The target is MoaD from Acidiphilium, the small sulfur-carrying subunit of molybdopterin synthase. Its site is a largely hydrophobic surface running from a helix across neighbouring strands and loops to the C-terminal tail. The binder is a nanobody, and both chains are numbered sequentially, not by an antibody scheme. Every structure and binding effect here is computed, and none is measured in a laboratory.

Target sequence: MKILYFAWLRERIGHAEDTIDPPDSVTTIGEMTEYLAGLSPAHQRAFANRDAIKTALDQVFAPPETPLGDARELAYFPPFTGG

Starting nanobody: QVQLVESGGGLAKPGGSLRLSCVATGTSVSIGILGWYRQAPGKDRELVAEIDSDGEAFYADSVKGRFTISRDDAKNAVYLQMSDLKSEDTAVYYCNILMMEDIDGIGRLVQYWGQGTRVTVSS

This is the structural model for those sequences.
Amino acid sequence: MKILYFAWLRERIGHAEDTIDPPDSVTTIGEMTEYLAGLSPAHQRAFANRDAIKTALDQVFAPPETPLGDARELAYFPPFTGG
Amino acid sequence: QVQLVESGGGLAKPGGSLRLSCVATGTSVSIGILGWYRQAPGKDRELVAEIDSDGEAFYADSVKGRFTISRDDAKNAVYLQMSDLKSEDTAVYYCNILMMEDIDGIGRLVQYWGQGTRVTVSS
Repeated sequence: MKILYFAWLRERIGHAEDTIDPPDSVTTIGEMTEYLAGLSPAHQRAFANRDAIKTALDQVFAPPETPLGDARELAYFPPFTGG
Repeated sequence: QVQLVESGGGLAKPGGSLRLSCVATGTSVSIGILGWYRQAPGKDRELVAEIDSDGEAFYADSVKGRFTISRDDAKNAVYLQMSDLKSEDTAVYYCNILMMEDIDGIGRLVQYWGQGTRVTVSS
């Protein structure tokens, strides 16, 4: 599964993407987020405030409880705030 | 059709200033996160600055205090004011929009890029 980081998340992590083969225990977006937060100090700092981060599974907006299933991409990005 | 057109690049001396502009057509920037990225030869593209729809800005550590991002939603534009330029600022600078498009009631994450404007800082 490809993990994509956008905007300030990309800067804090230091690269735009990771390729992850998740363990069997990681089945939802939320579980993947916890797994990624443990990968490095940079990931831990980037994911420190979960409320400041939104996710899209195969480019479709999805909440943390969404199963990963057969998805190819999981994107992390800041919230869009309406004008 | 979405197009981003950058301008304002060119040659500068160390300590000088440039102002980059990016104007969007085919979409509104008002709902997006607007950014400037740069890519130096042989290096990966990196985020320089971004500004969200509420006007809150984020800057790479290498440019804090020297660069200022701003947006003008009425002109459908984003700007980068570059001051105290250094040779390590030499790169192609790209305008970027990260936004959510609604397709059949489904929010989809999309990203648009400009063609880039070259900034060269040399004595």

The target offers W8, R10 and E11 on the helix, F6, A56 and F77 on strands, and A7, Q59 to F61 and P78 to G83 in loops. The nanobody's framework and CDR2 start against the helix, CDR1 against the tail, and CDR3 across F6, V60, F61, F77 and F80. All edits are to the nanobody, and each design is compared with the parent sequence, the best one so far.

## Design 1: S53R, G107F

Q: What happens with S53R in CDR2 and G107F in CDR3?

A: Predicted binding is about unchanged, so the parent sequence stays. S53 only grazes the target's T81 and G82, whereas arginine lies against F80 and T81. F107 keeps the backbone hydrogen bond to the target's F61 and adds side-chain packing there. The extra contact brings no net gain.

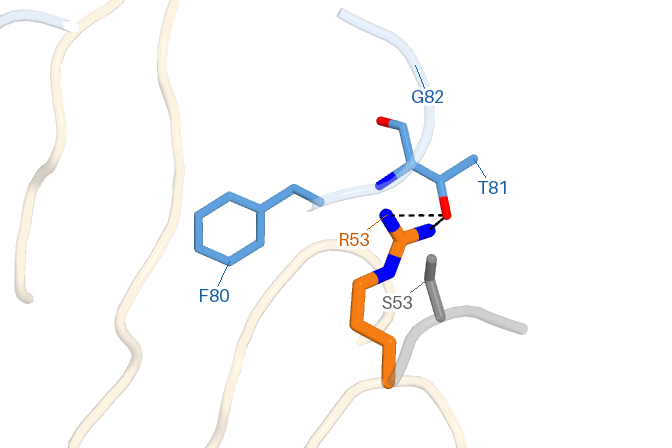
S53R near F80, T81 and G82, with the old side chain gray, the new one orange and target residues blue. The close-ups each come from a single predicted structure, whose polar contacts are dashed; the description keeps to bonds found in a majority of the models.

## Design 2: I33F, Q111V

Q: How does the nanobody fare with I33F in CDR1 and Q111V in CDR3?

A: It is predicted to bind more weakly, and both edits are dropped. In the parent sequence, I33 rests on the target's P78 and F80, and Q111 on F6. The variant has no reliable pose, so its contacts are unknown. A rigid ring at 33 may crowd the tail, though the edits are not separated.

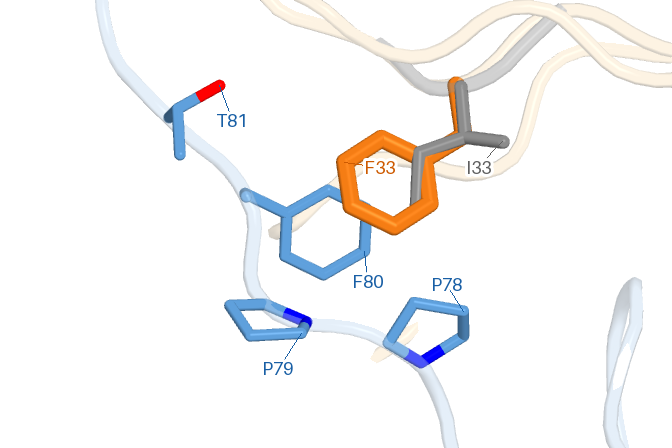
I33F, laid onto the parent's pose, beside target residues P78 to T81.

## Design 3: M99G, R108Y

Q: What follows from M99G and R108Y, both in CDR3?

A: This design is predicted to bind much more tightly and becomes the parent sequence. Position 99 only skims the target's F80 before and after, and tyrosine packs on V60 as arginine does. Elsewhere, the binder's S53 gains T81 and L109 gains F61, while M100 loses F77. Glycine may let the loop settle differently, or tyrosine may suit the nonpolar V60, but neither edit can take the credit alone.

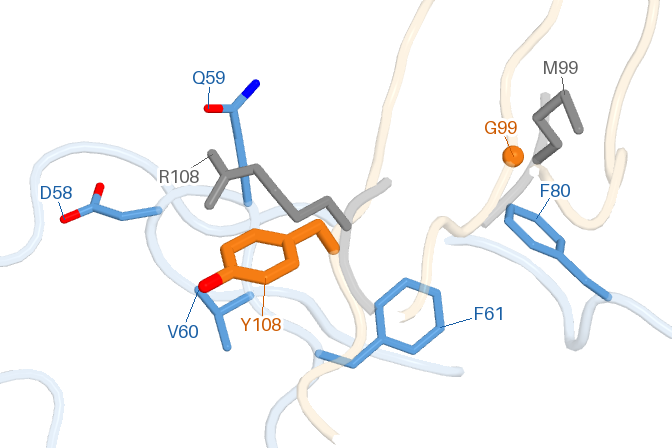
R108Y and M99G with target residues D58 to F61 and F80.

## Design 4: L109I

Q: Does it matter if L109I swaps a CDR3 leucine for its isomer?

A: It does: the design is predicted to bind much more weakly and is set aside. Isoleucine retains the backbone hydrogen bond to the target's Q59 and the packing on A56, Q59, F61 and F77, losing only F80. That small difference hardly explains so large an effect. Branching next to the backbone probably fits this hollow less well.

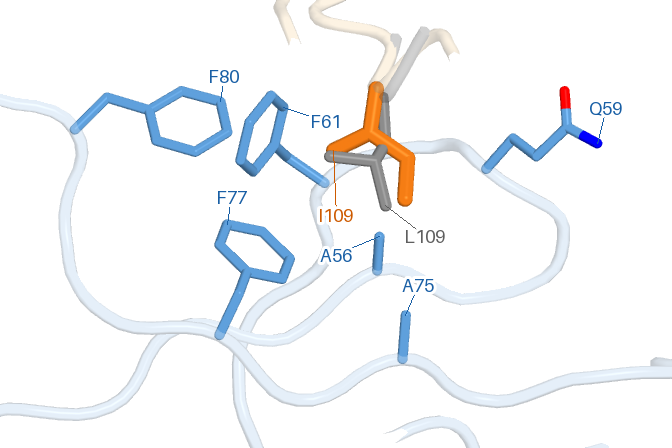
L109I among the target's A56, Q59, F61, F77 and F80.

## Design 5: E50G, Y108R, Q111V

Q: What comes of E50G in CDR2 with Y108R and Q111V in CDR3?

A: The nanobody is predicted to bind more tightly, and all three edits carry forward. E50 gives up a salt bridge to the target's R10, and glycine scarcely reaches W8. The restored R108 only brushes V60 and its neighbours, but V111 packs on F6, which glutamine hardly touches in the parent sequence.

The binder's I33, R45 and L47 gain contacts with the target's W8, R10 and A7 respectively, while S53 and D54 lose hydrogen bonds to T81. Clearing position 50 may let the helix sit closer, though the edits share the result.

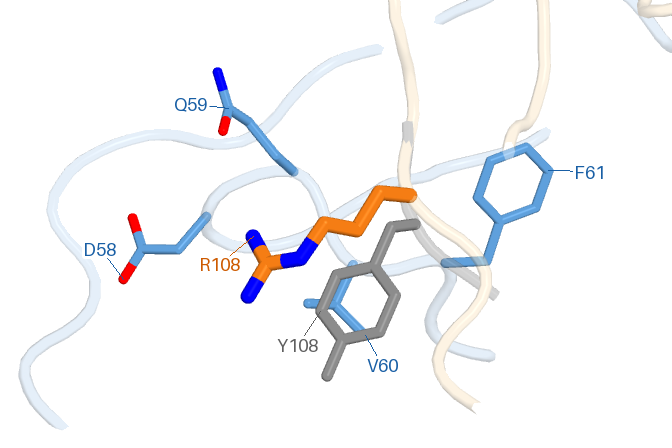
Y108R beside target residues D58 to F61.

## Design 6: M100L

Q: What is the effect of M100L in CDR3?

A: Binding is predicted to be weaker, so methionine stays. Both side chains pack on the target's F61 and F80, and the binder's L98 even gains F77, so the contacts leave the result unexplained. Flexible methionine may follow the aromatic faces better than branched leucine.

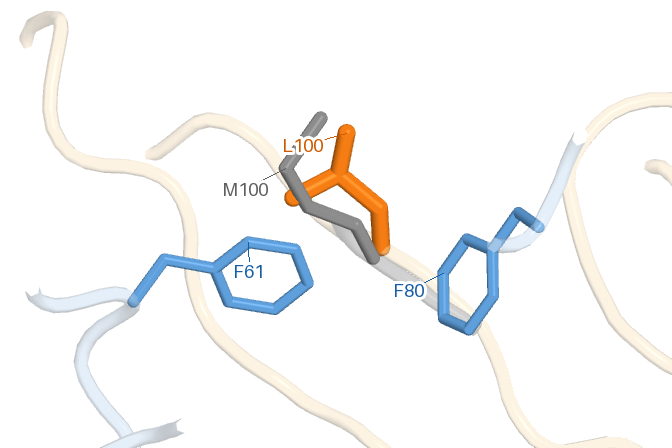
M100L next to the target's F61 and F80.

## Design 7: I106L, L109T, V111I

Q: How does CDR3 respond to I106L, L109T and V111I together?

A: The design is predicted to bind much more weakly and is not kept. In the parent sequence, I106 covers the target's V60, V111 covers F6, and L109 sits among F6, A56, F61 and F77. No dependable pose emerges for the variant. Threonine is a plausible cause, since it is polar and branches like the isoleucine of design 4.

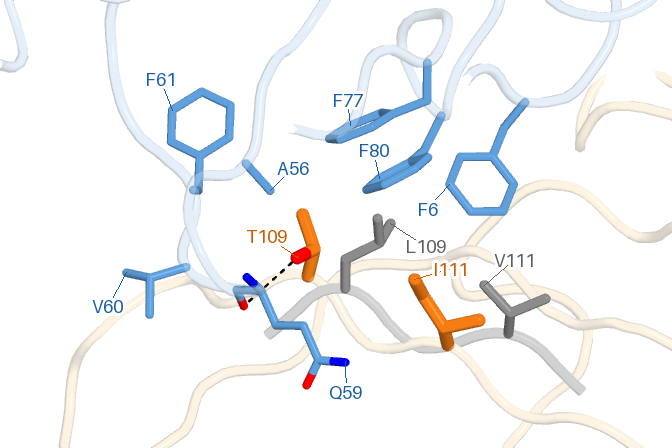
L109T and V111I with the target's F6, A56, F61 and F77.

## Design 8: D54T, F58I, L98F

Q: What about D54T and F58I in CDR2, combined with L98F in CDR3?

A: The prediction is much weaker binding, and the parent sequence stands. There, D54 packs on the target's T81 and hydrogen-bonds to the G82 backbone, F58 lies on W8 and E11, and L98 meets F6 and F80. The variant's placement is uncertain, and any of these contacts could be disturbed.

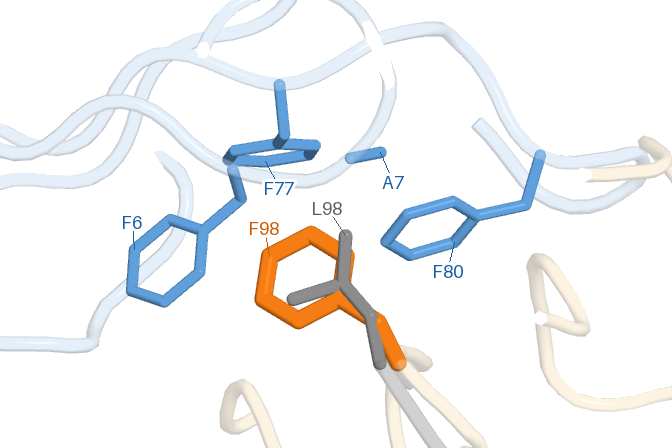
L98F near the target's F6, A7, F77 and F80.

## Design 9: L109P

Q: What does L109P do on its own in CDR3?

A: It gives a nanobody predicted to bind much more weakly, with no trustworthy pose, and leucine is retained. Proline has no backbone NH and restricts the chain, which could break the hydrogen bond to the target's Q59. It also lacks leucine's reach toward F6, A56, F61 and F77.

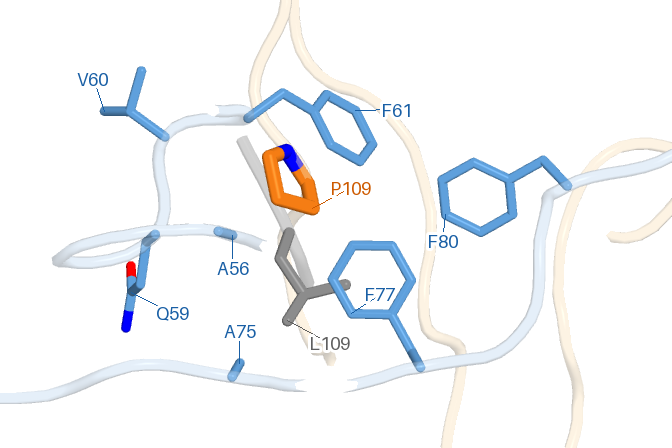
L109P with the target's A56, Q59, F61 and F77.

## Design 10: G50R, S53N

Q: Where do G50R and S53N, both in CDR2, take the design?

A: It is predicted to bind much more weakly, and neither edit survives. In the parent sequence, G50 sits just off the target's W8, and S53 hydrogen-bonds to the F80 backbone. The variant cannot be placed with confidence. Arginine may overfill the space by W8, or asparagine may upset the bonding to the tail.

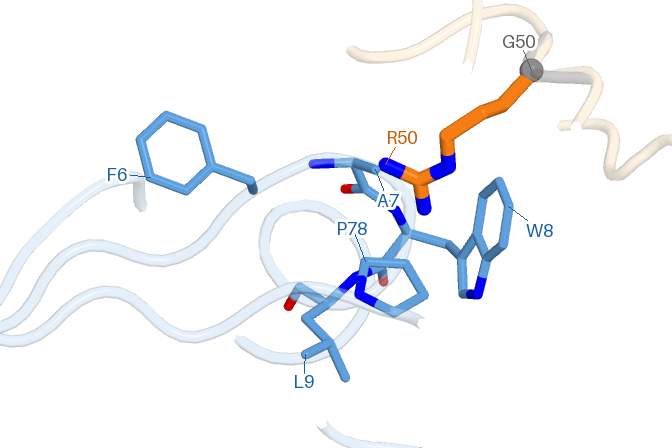
G50R, laid onto the parent's pose, near target residues F6 to L9 and P78.

## Design 11: G50D, D54M, L98V

Q: What results from G50D and D54M in CDR2 plus L98V in CDR3?

A: Much weaker binding is predicted, so the parent sequence remains. D50 packs on the target's A7, but the binder's L47 loses A7 and W8, and I33 loses W8. This again suggests that a side chain at 50 holds the helix away. M54 also gives up the packing on T81 and the hydrogen bond to G82. V98 still meets F6 and F80, and the binder's L109 adds packing on Q59 and F80.

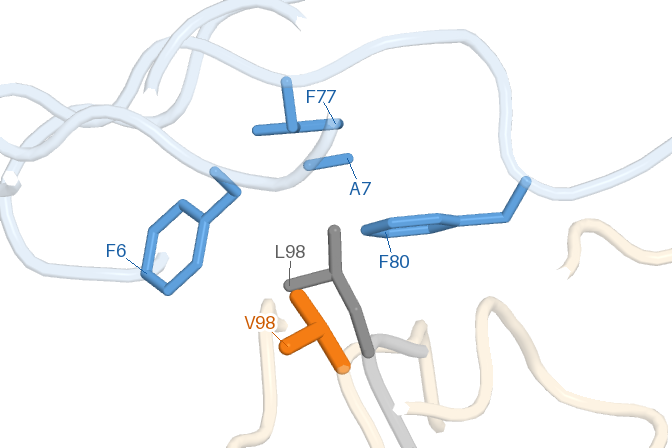
L98V beside the target's F6, A7, F77 and F80.

## Design 12: G107R

Q: How does G107R in CDR3 compare with the parent sequence?

A: It is predicted to bind more tightly and becomes the new parent sequence. The backbone hydrogen bond to the target's F61 persists, and arginine now packs on that residue. Its long chain and flat, charged tip may suit an aromatic ring. Phenylalanine also packs here in design 1 without a net gain, though alongside S53R and in an earlier parent, so packing alone may not be enough.

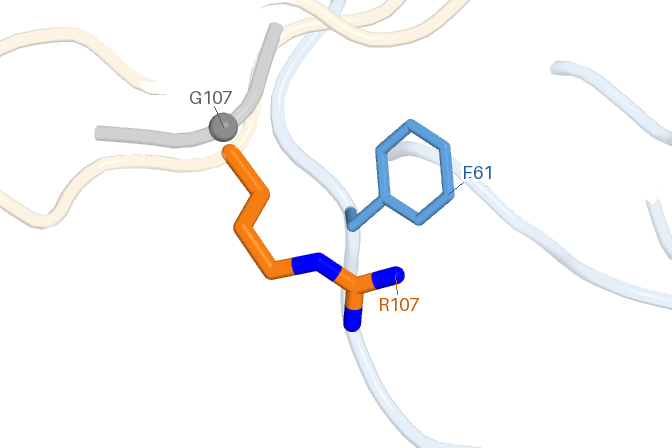
G107R next to the target's F61.

## Design 13: I33S

Q: What does I33S change in CDR1?

A: The design is predicted to bind much more weakly, and isoleucine stays. I33 spans the target's W8, P78 and F80, whereas serine only grazes F80. The binder's S53 loses its backbone hydrogen bond to F80, and L109 trades F6 for F80. A small polar side chain probably leaves a gap between helix and tail.

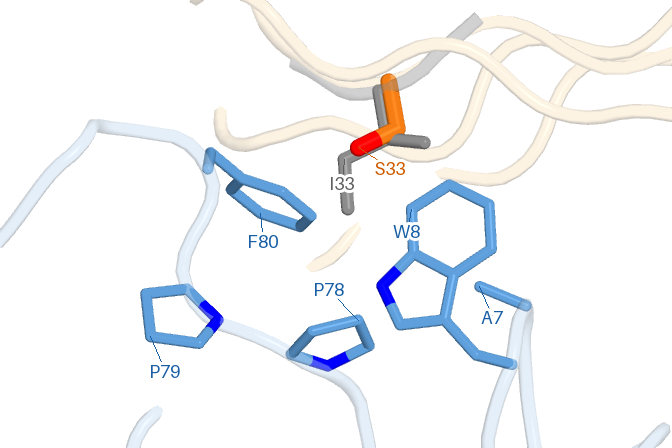
I33S among the target's W8, P78 and F80.

## Design 14: F58M, R107H, L109H

Q: What is the outcome of F58M in CDR2 with R107H and L109H in CDR3?

A: This combination is predicted to bind much more weakly and is discarded. It replaces the side chains facing the target's W8 and E11, F61, and the hollow beside F77, and it yields no reliable pose. Polar histidine seems ill suited to that hydrophobic hollow, although the other edits may contribute.

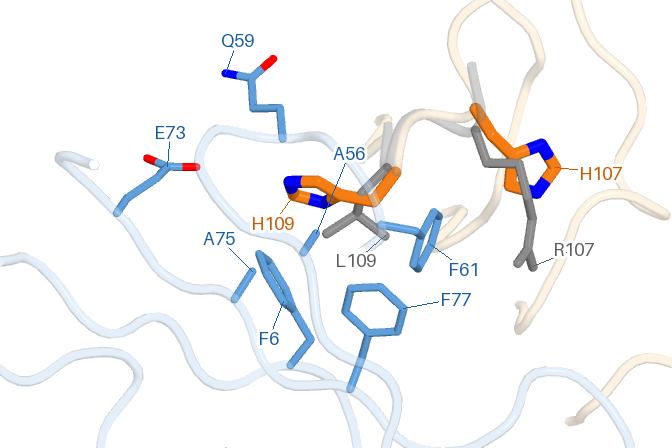
L109H and R107H with the target's F6, A56, Q59, F61 and F77.

## Design 15: I31L, F58V, V111L

Q: How do I31L in CDR1, F58V in CDR2 and V111L in CDR3 play out?

A: The nanobody is predicted to bind more weakly, leaving the parent sequence in place. Position 31 still only skims the target's F80, and 111 still packs on F6. V58 keeps W8 but loses E11, and the binder's L47 loses A7. Poorer coverage of the helix is a likely reason, though F58V is not isolated.

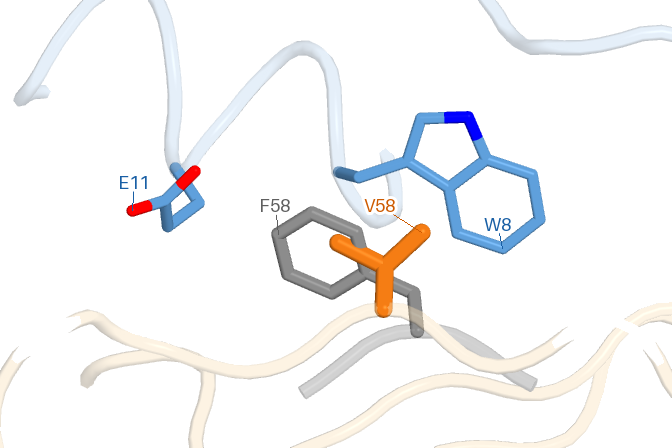
F58V beside the target's W8 and E11.

## Design 16: G32L, L109F

Q: What happens when G32L in CDR1 accompanies L109F in CDR3?

A: Binding is predicted to be much weaker, and the edits are dropped. In the parent sequence, G32 lies just off the target's F80, and L109 nestles among F6, A56, F61 and F77. With no credible pose, crowding at either position is only a possibility.

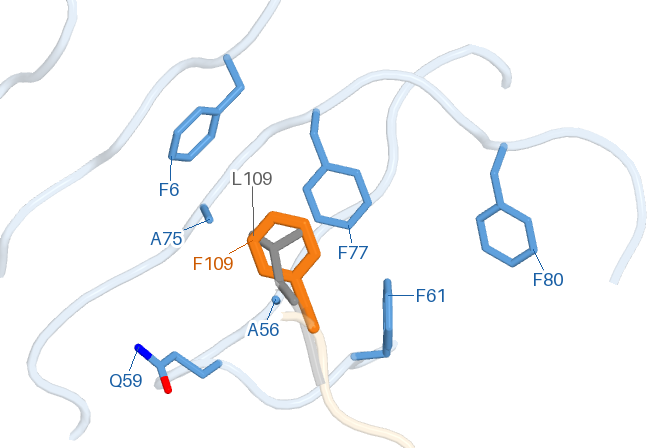
L109F among the target's F6, A56, F61, F77 and F80.

## What this target wants

Design 12 is the best overall, carrying E50G, M99G, G107R and Q111V. It is predicted to bind much more tightly than the starting nanobody, with a confidently modelled interface.

Final nanobody: QVQLVESGGGLAKPGGSLRLSCVATGTSVSIGILGWYRQAPGKDRELVAGIDSDGEAFYADSVKGRFTISRDDAKNAVYLQMSDLKSEDTAVYYCNILGMEDIDGIRRLVVYWGQGTRVTVSS

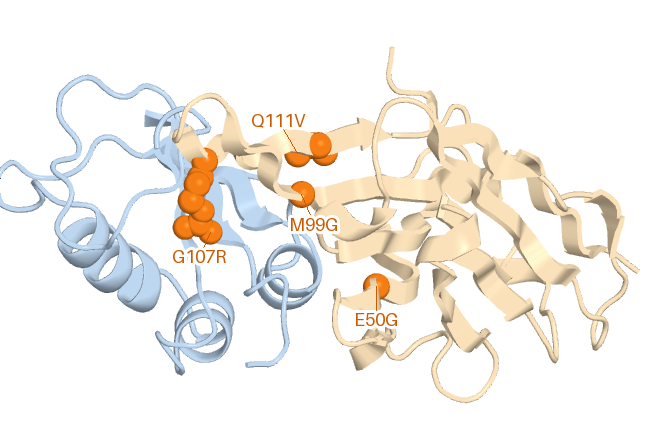
The whole final complex, with the target pale blue, the binder pale orange and side chains that differ from the start as orange spheres.

The predictions favor closely fitted hydrophobic side chains on the target's aromatic residues. The clearest cases are leucine at binder position 109, among F6, A56, F61 and F77, and isoleucine at 33, across W8, P78 and F80. Single edits also support methionine at 100 and arginine at 107, both against F61. Combined edits suggest, less firmly, phenylalanine at 58, leucine at 98, valine at 111 and glycine at 50 and 99.

Hydrogen bonds to the target's backbone frame this core, running from binder positions 107 and 109 to F61 and Q59, and from D52, S53 and D54 to the tail. The predictions argue against replacing L109 even with its isomer, making position 33 small and polar, or putting a charged side chain at 50. They favor a good fit over simply adding contacts.